A nanobody against a zinc ribbon domain-containing protein

The target is a zinc ribbon domain-containing protein from Eubacteriales: MFEKLHSTSQYKIVEETANGRRYCFYCDVSKTAVFTTGPVCADSPETELLLAWGQARSYFNGCSECGRWIRDEAYNIDEMKCIECAPNKIIPRFCTDCGSPLESGTDRCPRCGRQPGNRVAAG

The starting nanobody, numbered sequentially along its chain, is: QVQLQESGGGLVQAGGSLRLSCAASGSDEPFPRMGWYRQAPGKQRELVAVIQGDRTRIADSVKGRFTISRDNAKNTVYLQMDSLRPEDTAVYYCNAKDWDDPNDHYWGQGTQVTVSS

Folding the sequences together gives this model.
């Protein structure tokens, strides 16, 4: 998983001040701004970027399939993937005979007693 | 060892309110990010609210009705749920995220919220 992760999300330098540069980091899928840093300054541009990303990283989720950095709203938490790699789907977790909703991890339909489809999604 | 313990779930009539709490233990410092997810039958788990520092984000489906807050001294996060609707019925999970690894989510066992018509 770590071998696929990009070093940062997409970003822009949005301000340069006497105390350093401010970075805005974007969700790689939705292309929307997620976090803008305070001023960051370091001995090299590479170190400066890493420090800036350190302020921003906890606002992102890493996609286990494509390695991109994703805001919460575009991330499938159950699959640990972005919505492009694992689109949000309503898994059919209803009993096919009686239509009763089936709970996650349920061994059988509570109404008619048949084997639920819920565990199919967990694999 | 980190443990998250939810409380405050239950049965409530539509239009009512509930307050969920999640106490974190087993960590010397507050988590940088805590939040709530929910999972209704037949659906995937979805984000409800996140608090990270002084910033909060609320899912569009519950914006204006739910509020997240935290008490760092108690290492506890709260979800205030107002104007509840039947579609809010789900298991609500407390979530905490450390920042070092994208797979470092911690989860509570979940608390059931049921909203009747």
């Amino acid at each position: 998983m770590f071998e696929k992760l990009h070093s940062t999300s997409q970003y822009k330098i949005v301000e340069e001040t006497a105390n350093g540069r401010r970075y805005c980091f974007y969700c790689d899928v939705s292309k929307t701004a997620v976090f803008t840093t305070g001023p960051v300054c370091a001995d090299s541009p590479e170190t400066e970027l890493l420090l800036a990303w350190g302020q921003a990283r906890s606002y992102f989720n890493g996609c286990s399939e494509c390695g991109r950095w994703i805001r919460d709203e575009a991330y499938n938490i159950d699959e640990m993937k972005c919505i492009e790699c694992a689109p949000n789907k309503i898994i059919p977790r209803f009993c096919t005979d009686c239509g009763s909703p089936l709970e996650s991890g349920t061994d059988r339909c509570p109404r008619c007693g048949r084997q639920p489809g819920n565990r199919v999604a967990a694999g | 060892q980190v443990q998250l313990q939810e409380s405050g779930g239950g049965l409530v009539q539509a239009g009512g309110s509930l307050r969920l709490s999640c106490a974190a233990s087993g960590s010397d410092e507050p988590f940088p990010r805590m939040g709530w997810y929910r999972q209704a039958p037949g659906k995937q788990r979805e984000l409800v609210a996140v608090i990270q520092g002084d910033r909060t984000r609320i899912a569009d489906s519950v914006k204006g009705r739910f509020t997240i807050s935290r008490d760092n001294a108690k290492n506890t996060v709260y979800l205030q749920m107002d104007s509840l609707r039947p579609e809010d019925t789900a298991v609500y999970y407390c979530n905490a995220k450390d920042w070092d690894d994208p797979n470092d989510h911690y989860w509570g066992q979940g608390t059931q919220v049921t909203v009747s018509s």

All structures and binding effects described here are model predictions, and experiments might show something different.

The first mutant combines R33V in CDR1 with Q52I in CDR2, and predicted affinity decreases sharply. In the starting design, the binder's Arg33 forms a salt bridge with target Asp72, while its Gln52 hydrogen-bonds to target Ser58 and rests against Ser58 and Tyr59. Neither valine nor isoleucine has a side chain capable of such polar interactions, and the mutant cannot be placed reliably on the target. The loss cannot be divided between the edits, and the starting sequence remains the working design.

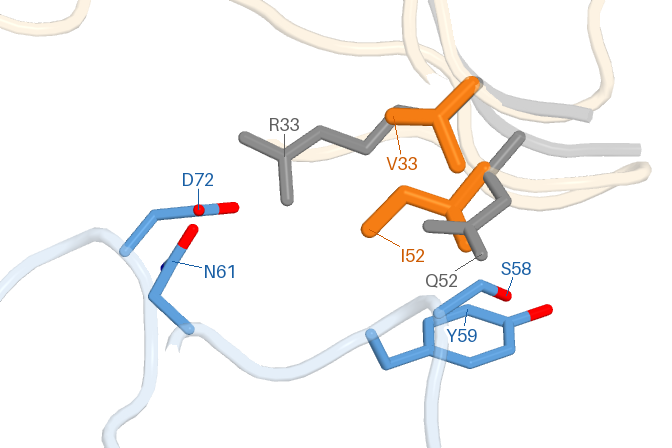
R33V and Q52I, overlaid on the earlier pose near target Ser58, Tyr59 and Asp72, with old side chains gray, new ones orange and target residues blue. Here and below, any dashes link polar atoms that lie close in one sampled model; the text follows the consensus of the predictions, so the two can differ.

P102A, in CDR3, is expected to reduce affinity. The binder's Pro102 lies against target Arg57 and Trp69, whereas the alanine mutant has no dependable binding geometry. Proline both offers a nonpolar ring and restricts the backbone, so alanine may give up contact surface and loop shape together.

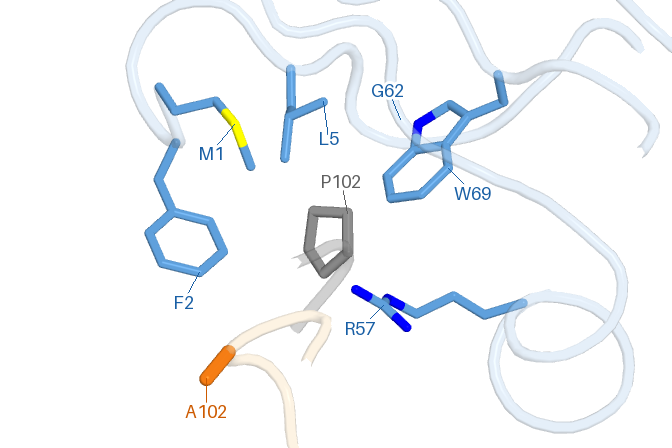
P102A, overlaid on the earlier pose near target Phe2, Leu5, Arg57 and Trp69.

With D101L, one position earlier in the loop, predicted affinity is essentially unchanged. The binder's Asp101 only grazes target Met1, while leucine settles against target Phe2. Although leucine suits an aromatic neighbor, this contact seems too peripheral to matter, and the edit is not kept.

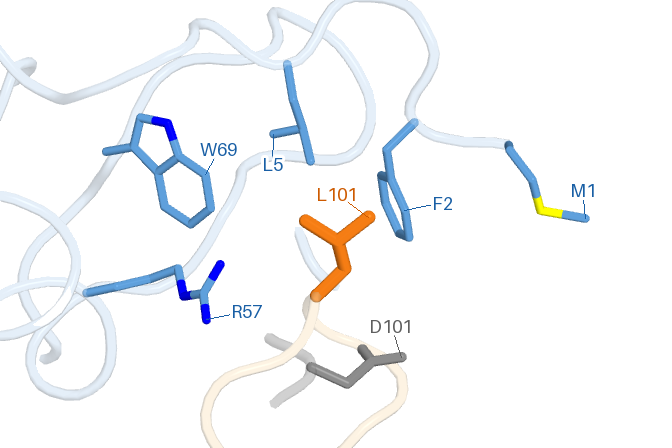
D101L beside target Met1, Phe2, Leu5, Arg57 and Trp69.

The mutant R33Q scores below the working design. Glutamine can still donate hydrogen bonds, but it is shorter than arginine and lacks the charge that pairs with target Asp72. Its complex is uncertain, which suggests that polarity alone does not replace the salt bridge.

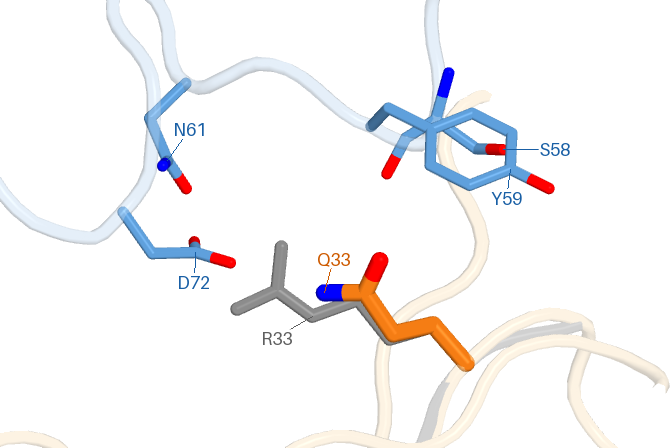
R33Q, overlaid on the earlier pose near target Ser58, Tyr59, Asn61 and Asp72.

Pairing V50K in CDR2 with P102K gives a mutant that comes out behind in the prediction. The binder's Val50 sits at the margin of target Asp72, where a lysine might in principle find a partner, but no credible pose emerges. Lysine at 102 removes the ring that meets target Trp69 and could bring positive charge near target Arg57. That would fit the alanine result, though V50K may also contribute.

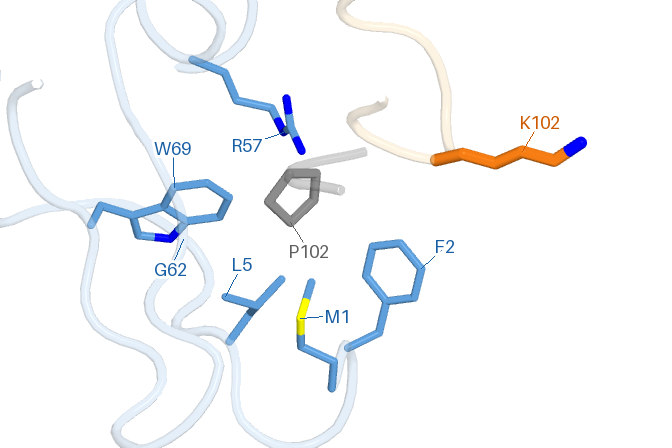
P102K, overlaid on the earlier pose near target Arg57, Gly62 and Trp69.

D100S and D101G together leave predicted affinity about where it was. The binder's Asp100 brushes target Arg57, and serine there makes no lasting contact. Glycine at 101 trades a faint contact with target Met1 for an equally faint one with Arg57, and the binder's Pro102 gains a main-chain hydrogen bond to target Gly62. Both acidic side chains appear dispensable, but the new bond brings no net advantage and neither edit is adopted.

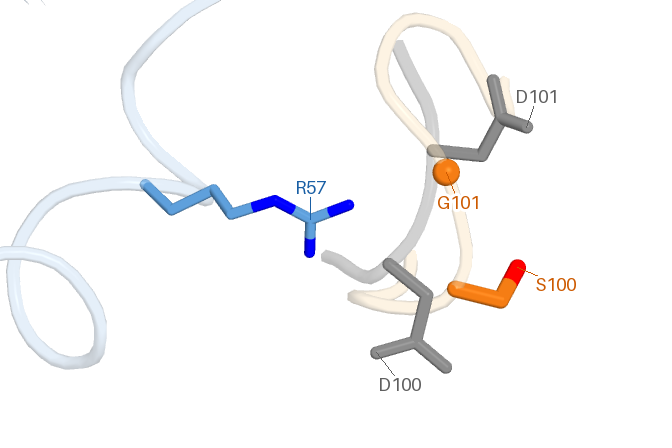
D100S and D101G near target Arg57, with the old binder overlaid on the new pose.

On its own, D101G also scores level with the working design. The light contact with target Met1 disappears and the binder shifts its pose. Since aspartate, leucine and glycine fare alike, position 101 seems to contribute little through its side chain.

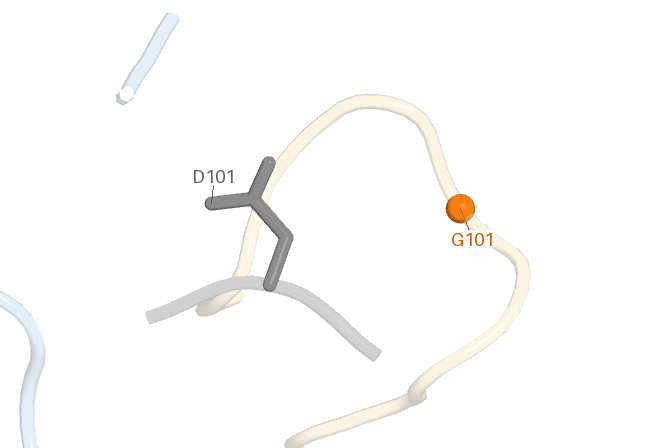
D101G, with the old binder overlaid on the new pose and no target residue close enough to be drawn.

Predicted affinity decreases with the CDR3 edit H105Y. The binder's His105 leans on target Ile77, a loop residue also contacted by Tyr37, Arg45 and Trp107 of the binder's framework. With tyrosine the docking becomes unreliable, perhaps because a larger rigid ring is hard to accommodate around Ile77.

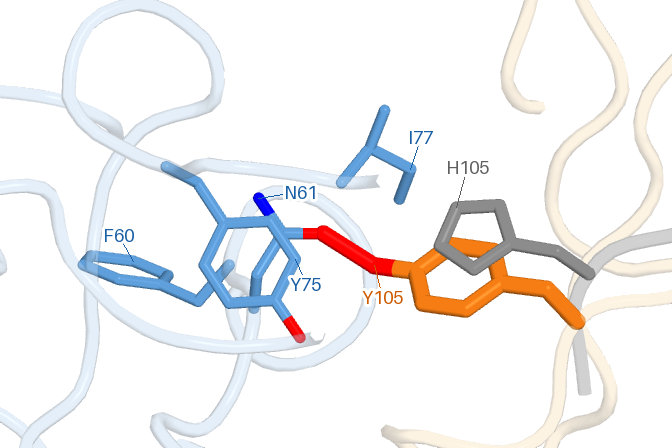
H105Y near target Phe60, Asn61, Tyr75 and Ile77.

The double mutant D100Q and H105W is expected to reduce affinity. The old residues touch target Arg57 lightly and Ile77 more fully, and the new ones cannot be assigned trustworthy contacts. Position 100 has already tolerated losing its charge, so suspicion falls on the bulky tryptophan, although this mutant does not isolate it.

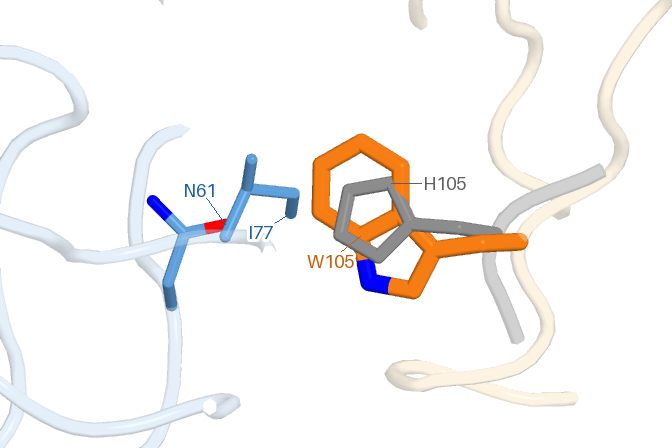
H105W, overlaid on the earlier pose near target Asn61 and Ile77.

R33E comes out behind in the prediction, again without a well-defined complex. Glutamate would present negative charge to target Asp72, turning an attraction into a likely repulsion. Together with the glutamine result, this points to a need for positive charge at binder position 33.

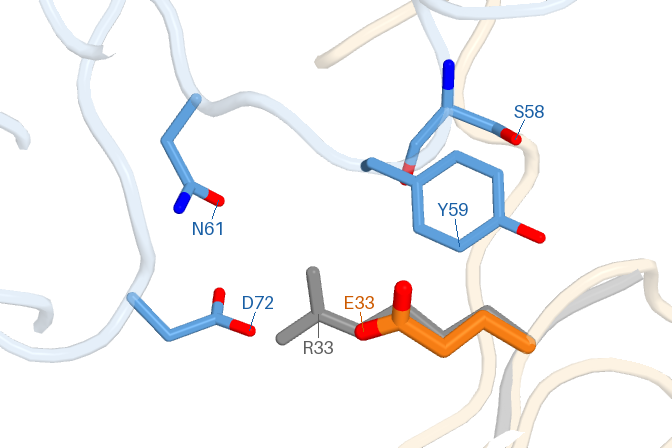
R33E, overlaid on the earlier pose near target Ser58, Tyr59, Asn61 and Asp72.

With Q52T, predicted affinity increases. The hydrogen bonds from the binder's Gln52 to the side chain and backbone of target Ser58 are lost. Threonine still fits against Ser58 and Tyr59, and its backbone hydrogen-bonds to Tyr59. A compact, beta-branched side chain may suit this helical surface better than a long amide, which must shed water and lose flexibility to bind. The Q52T mutant becomes the working design.

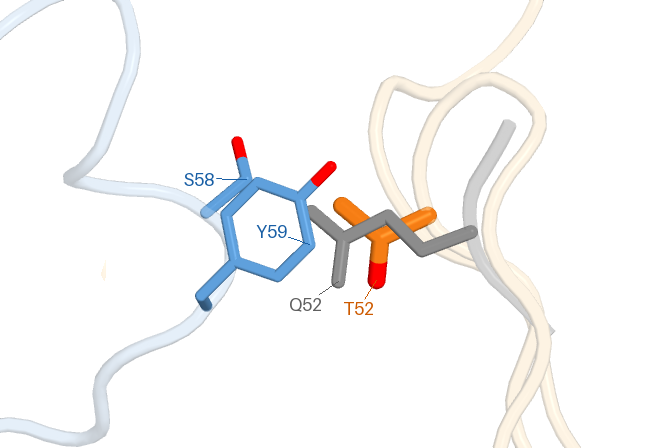
Q52T beside target Ser58 and Tyr59.

The CDR2 edit R57Y scores below this working design. The binder's Arg57 forms salt bridges with target Asp72 and Glu73, whereas tyrosine lies against target Glu73 and Pro101. The lost charge pairing may play a part, but so may the placement of a large aromatic ring beside an acidic patch, and the contacts do not separate these explanations. The edit is dropped.

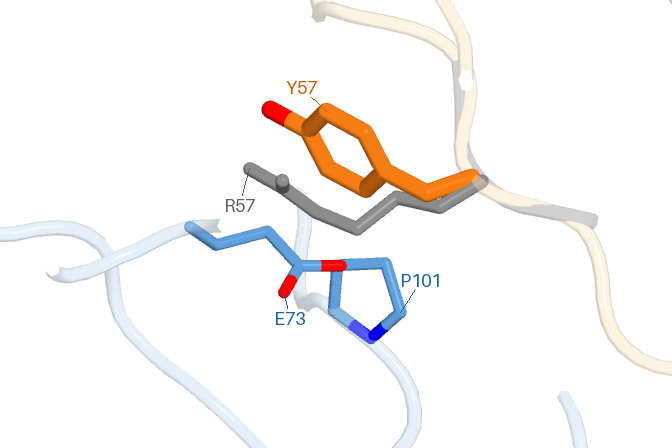
R57Y near target Glu73 and Pro101, with the old binder overlaid on the new pose.

K97R, in CDR3, is expected to enhance affinity. In the working design, the binder's Lys97 hydrogen-bonds to the backbone of target Phe60. Arginine keeps that bond and also reaches the backbone of target Ser58 and the neighboring strand residue Asn61. The charge is the same, so the gain probably comes from the broad guanidinium group, which can serve acceptors in several directions. K97R joins Q52T in the working design.

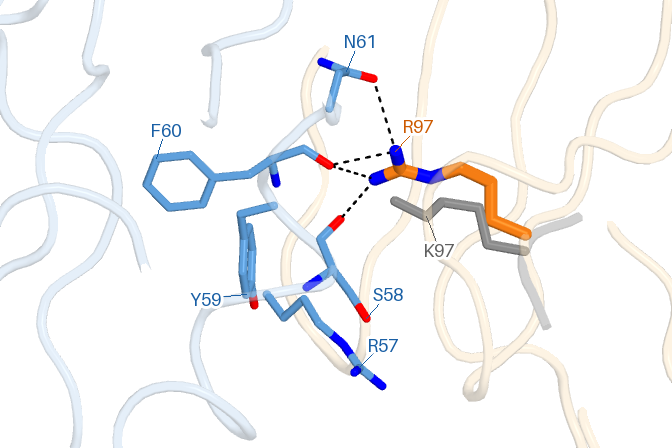
K97R beside target Arg57, Ser58, Tyr59, Phe60 and Asn61.

D100E makes no appreciable difference to predicted affinity. The binder's Asp100 has only a glancing contact with target Arg57, and the longer glutamate forms no steady contact at all. Opposite charges near each other evidently do not guarantee a salt bridge, and aspartate stays.

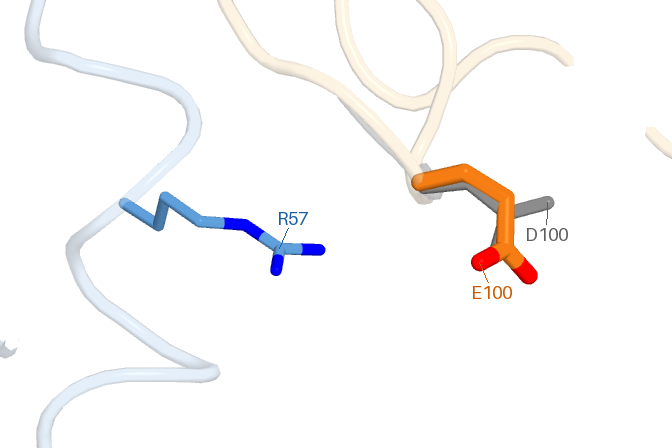
D100E near target Arg57.

When R33F is combined with N103Q in CDR3, predicted affinity decreases greatly and the binding mode is no longer clear. In the working design, the binder's Arg33 both pairs with target Asp72 and hydrogen-bonds to the backbone of target Ser58, and a phenylalanine side chain can do neither. The binder's Asn103 sits against target Gly62 and hydrogen-bonds to its backbone, an arrangement a longer amide might disturb. The other edits at 33 make R33F a likely cause, but the share of N103Q is unknown.

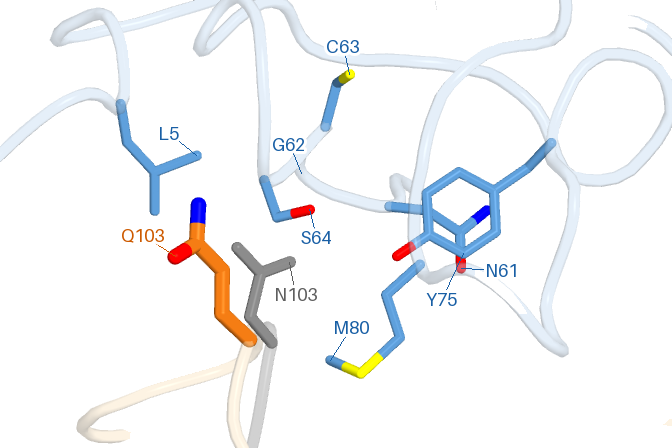
N103Q, overlaid on the earlier pose near target Asn61, Gly62, Cys63 and Ser64.

The mutant carrying R55I in CDR2 and H105R comes out ahead in the prediction. The binder's Arg55 lies across target Phe35 and Tyr59, while isoleucine contacts only Tyr59. Arginine at 105 gives up the histidine's contact with target Ile77 and finds no stable partner; being flexible, it may move aside where the large aromatic rings could not. Elsewhere in the binder, Pro102 gains contacts with target Phe2 and Leu5 and a main-chain hydrogen bond to Gly62, while Arg97 loses its bond to Ser58 and Asn103 no longer rests on Gly62. The benefit may therefore come from a reseating of CDR3, although neither edit can be credited alone. Both enter the working design.

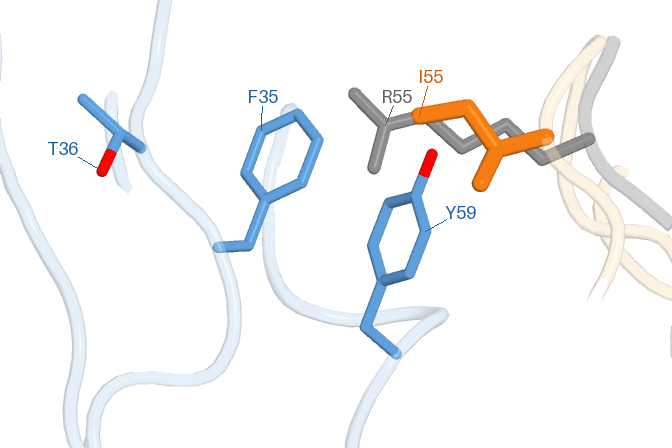
R55I near target Phe35, Thr36 and Tyr59.

With T52I and R57S together, predicted affinity increases. Isoleucine at 52 stays against target Ser58 and Tyr59, without the backbone hydrogen bond seen with threonine. Serine at 57 abandons the salt bridges to target Asp72 and Glu73 and has no regular contact, and the binder's Ile55 leaves Tyr59. A more nonpolar side chain may suit the face of Tyr59, but the contacts, mostly losses, do not explain the gain. The result does suggest that R57Y suffered from more than lost charge, and that isoleucine at 52 was not the main difficulty in the first mutant. Both edits are kept.

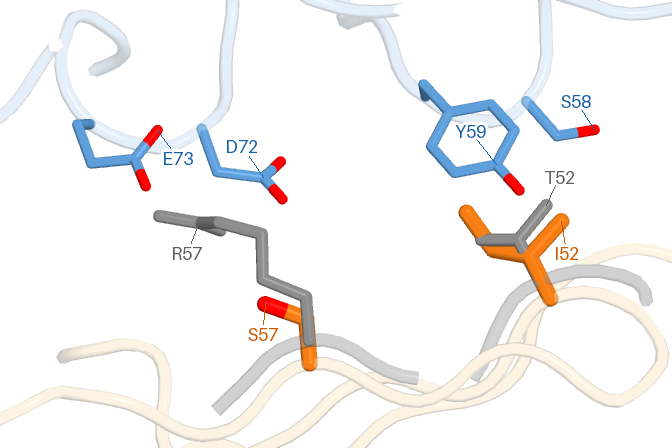
T52I and R57S near target Ser58, Tyr59, Asp72 and Glu73.

This last mutant is the best design overall. It differs from the start by Q52I, R55I, R57S, K97R and H105R, scores far above it in the prediction, and has a confidently modelled interface. Its sequence is: QVQLQESGGGLVQAGGSLRLSCAASGSDEPFPRMGWYRQAPGKQRELVAVIIGDITSIADSVKGRFTISRDNAKNTVYLQMDSLRPEDTAVYYCNARDWDDPNDRYWGQGTQVTVSS

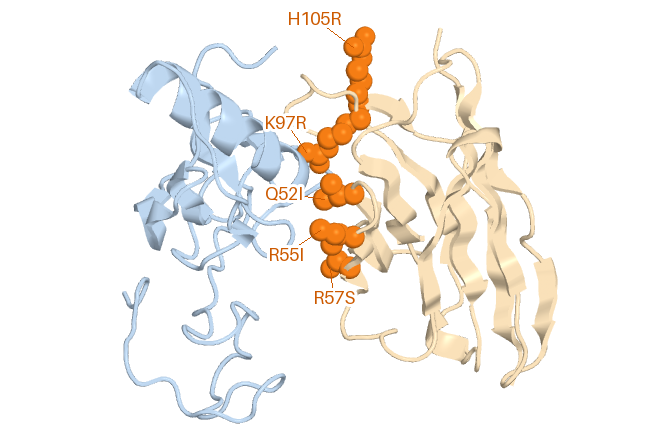
The whole final complex, with the target pale blue, the binder pale orange and the side chains that differ from the start as orange spheres.

Against this target, the predictions favor arginine at binder position 33, pairing with target Asp72 and hydrogen-bonding to the Ser58 backbone, and arginine at 97, donating hydrogen bonds to target Phe60 and Asn61. They favor proline at 102, its ring among target Phe2, Leu5 and Trp69 and its backbone bonded to Gly62. Position 52 does well with a beta-branched residue, threonine or isoleucine, against target Ser58 and Tyr59. The binder's framework supplies much of the rest, though no edit tests it: Tyr37 and Trp107 cover target Ile77, Leu47 meets Asp72, and Arg45 and Asp60 form salt bridges with target Asp78 and Arg111, respectively.

Binder positions 100 and 101 offer little to gain from the side chains tried, and the best design needs no direct contact from 55, 57 or 105. The predictions argue against removing the positive charge at 33, replacing the proline at 102, or introducing tyrosine at 57 or a large aromatic ring at 105.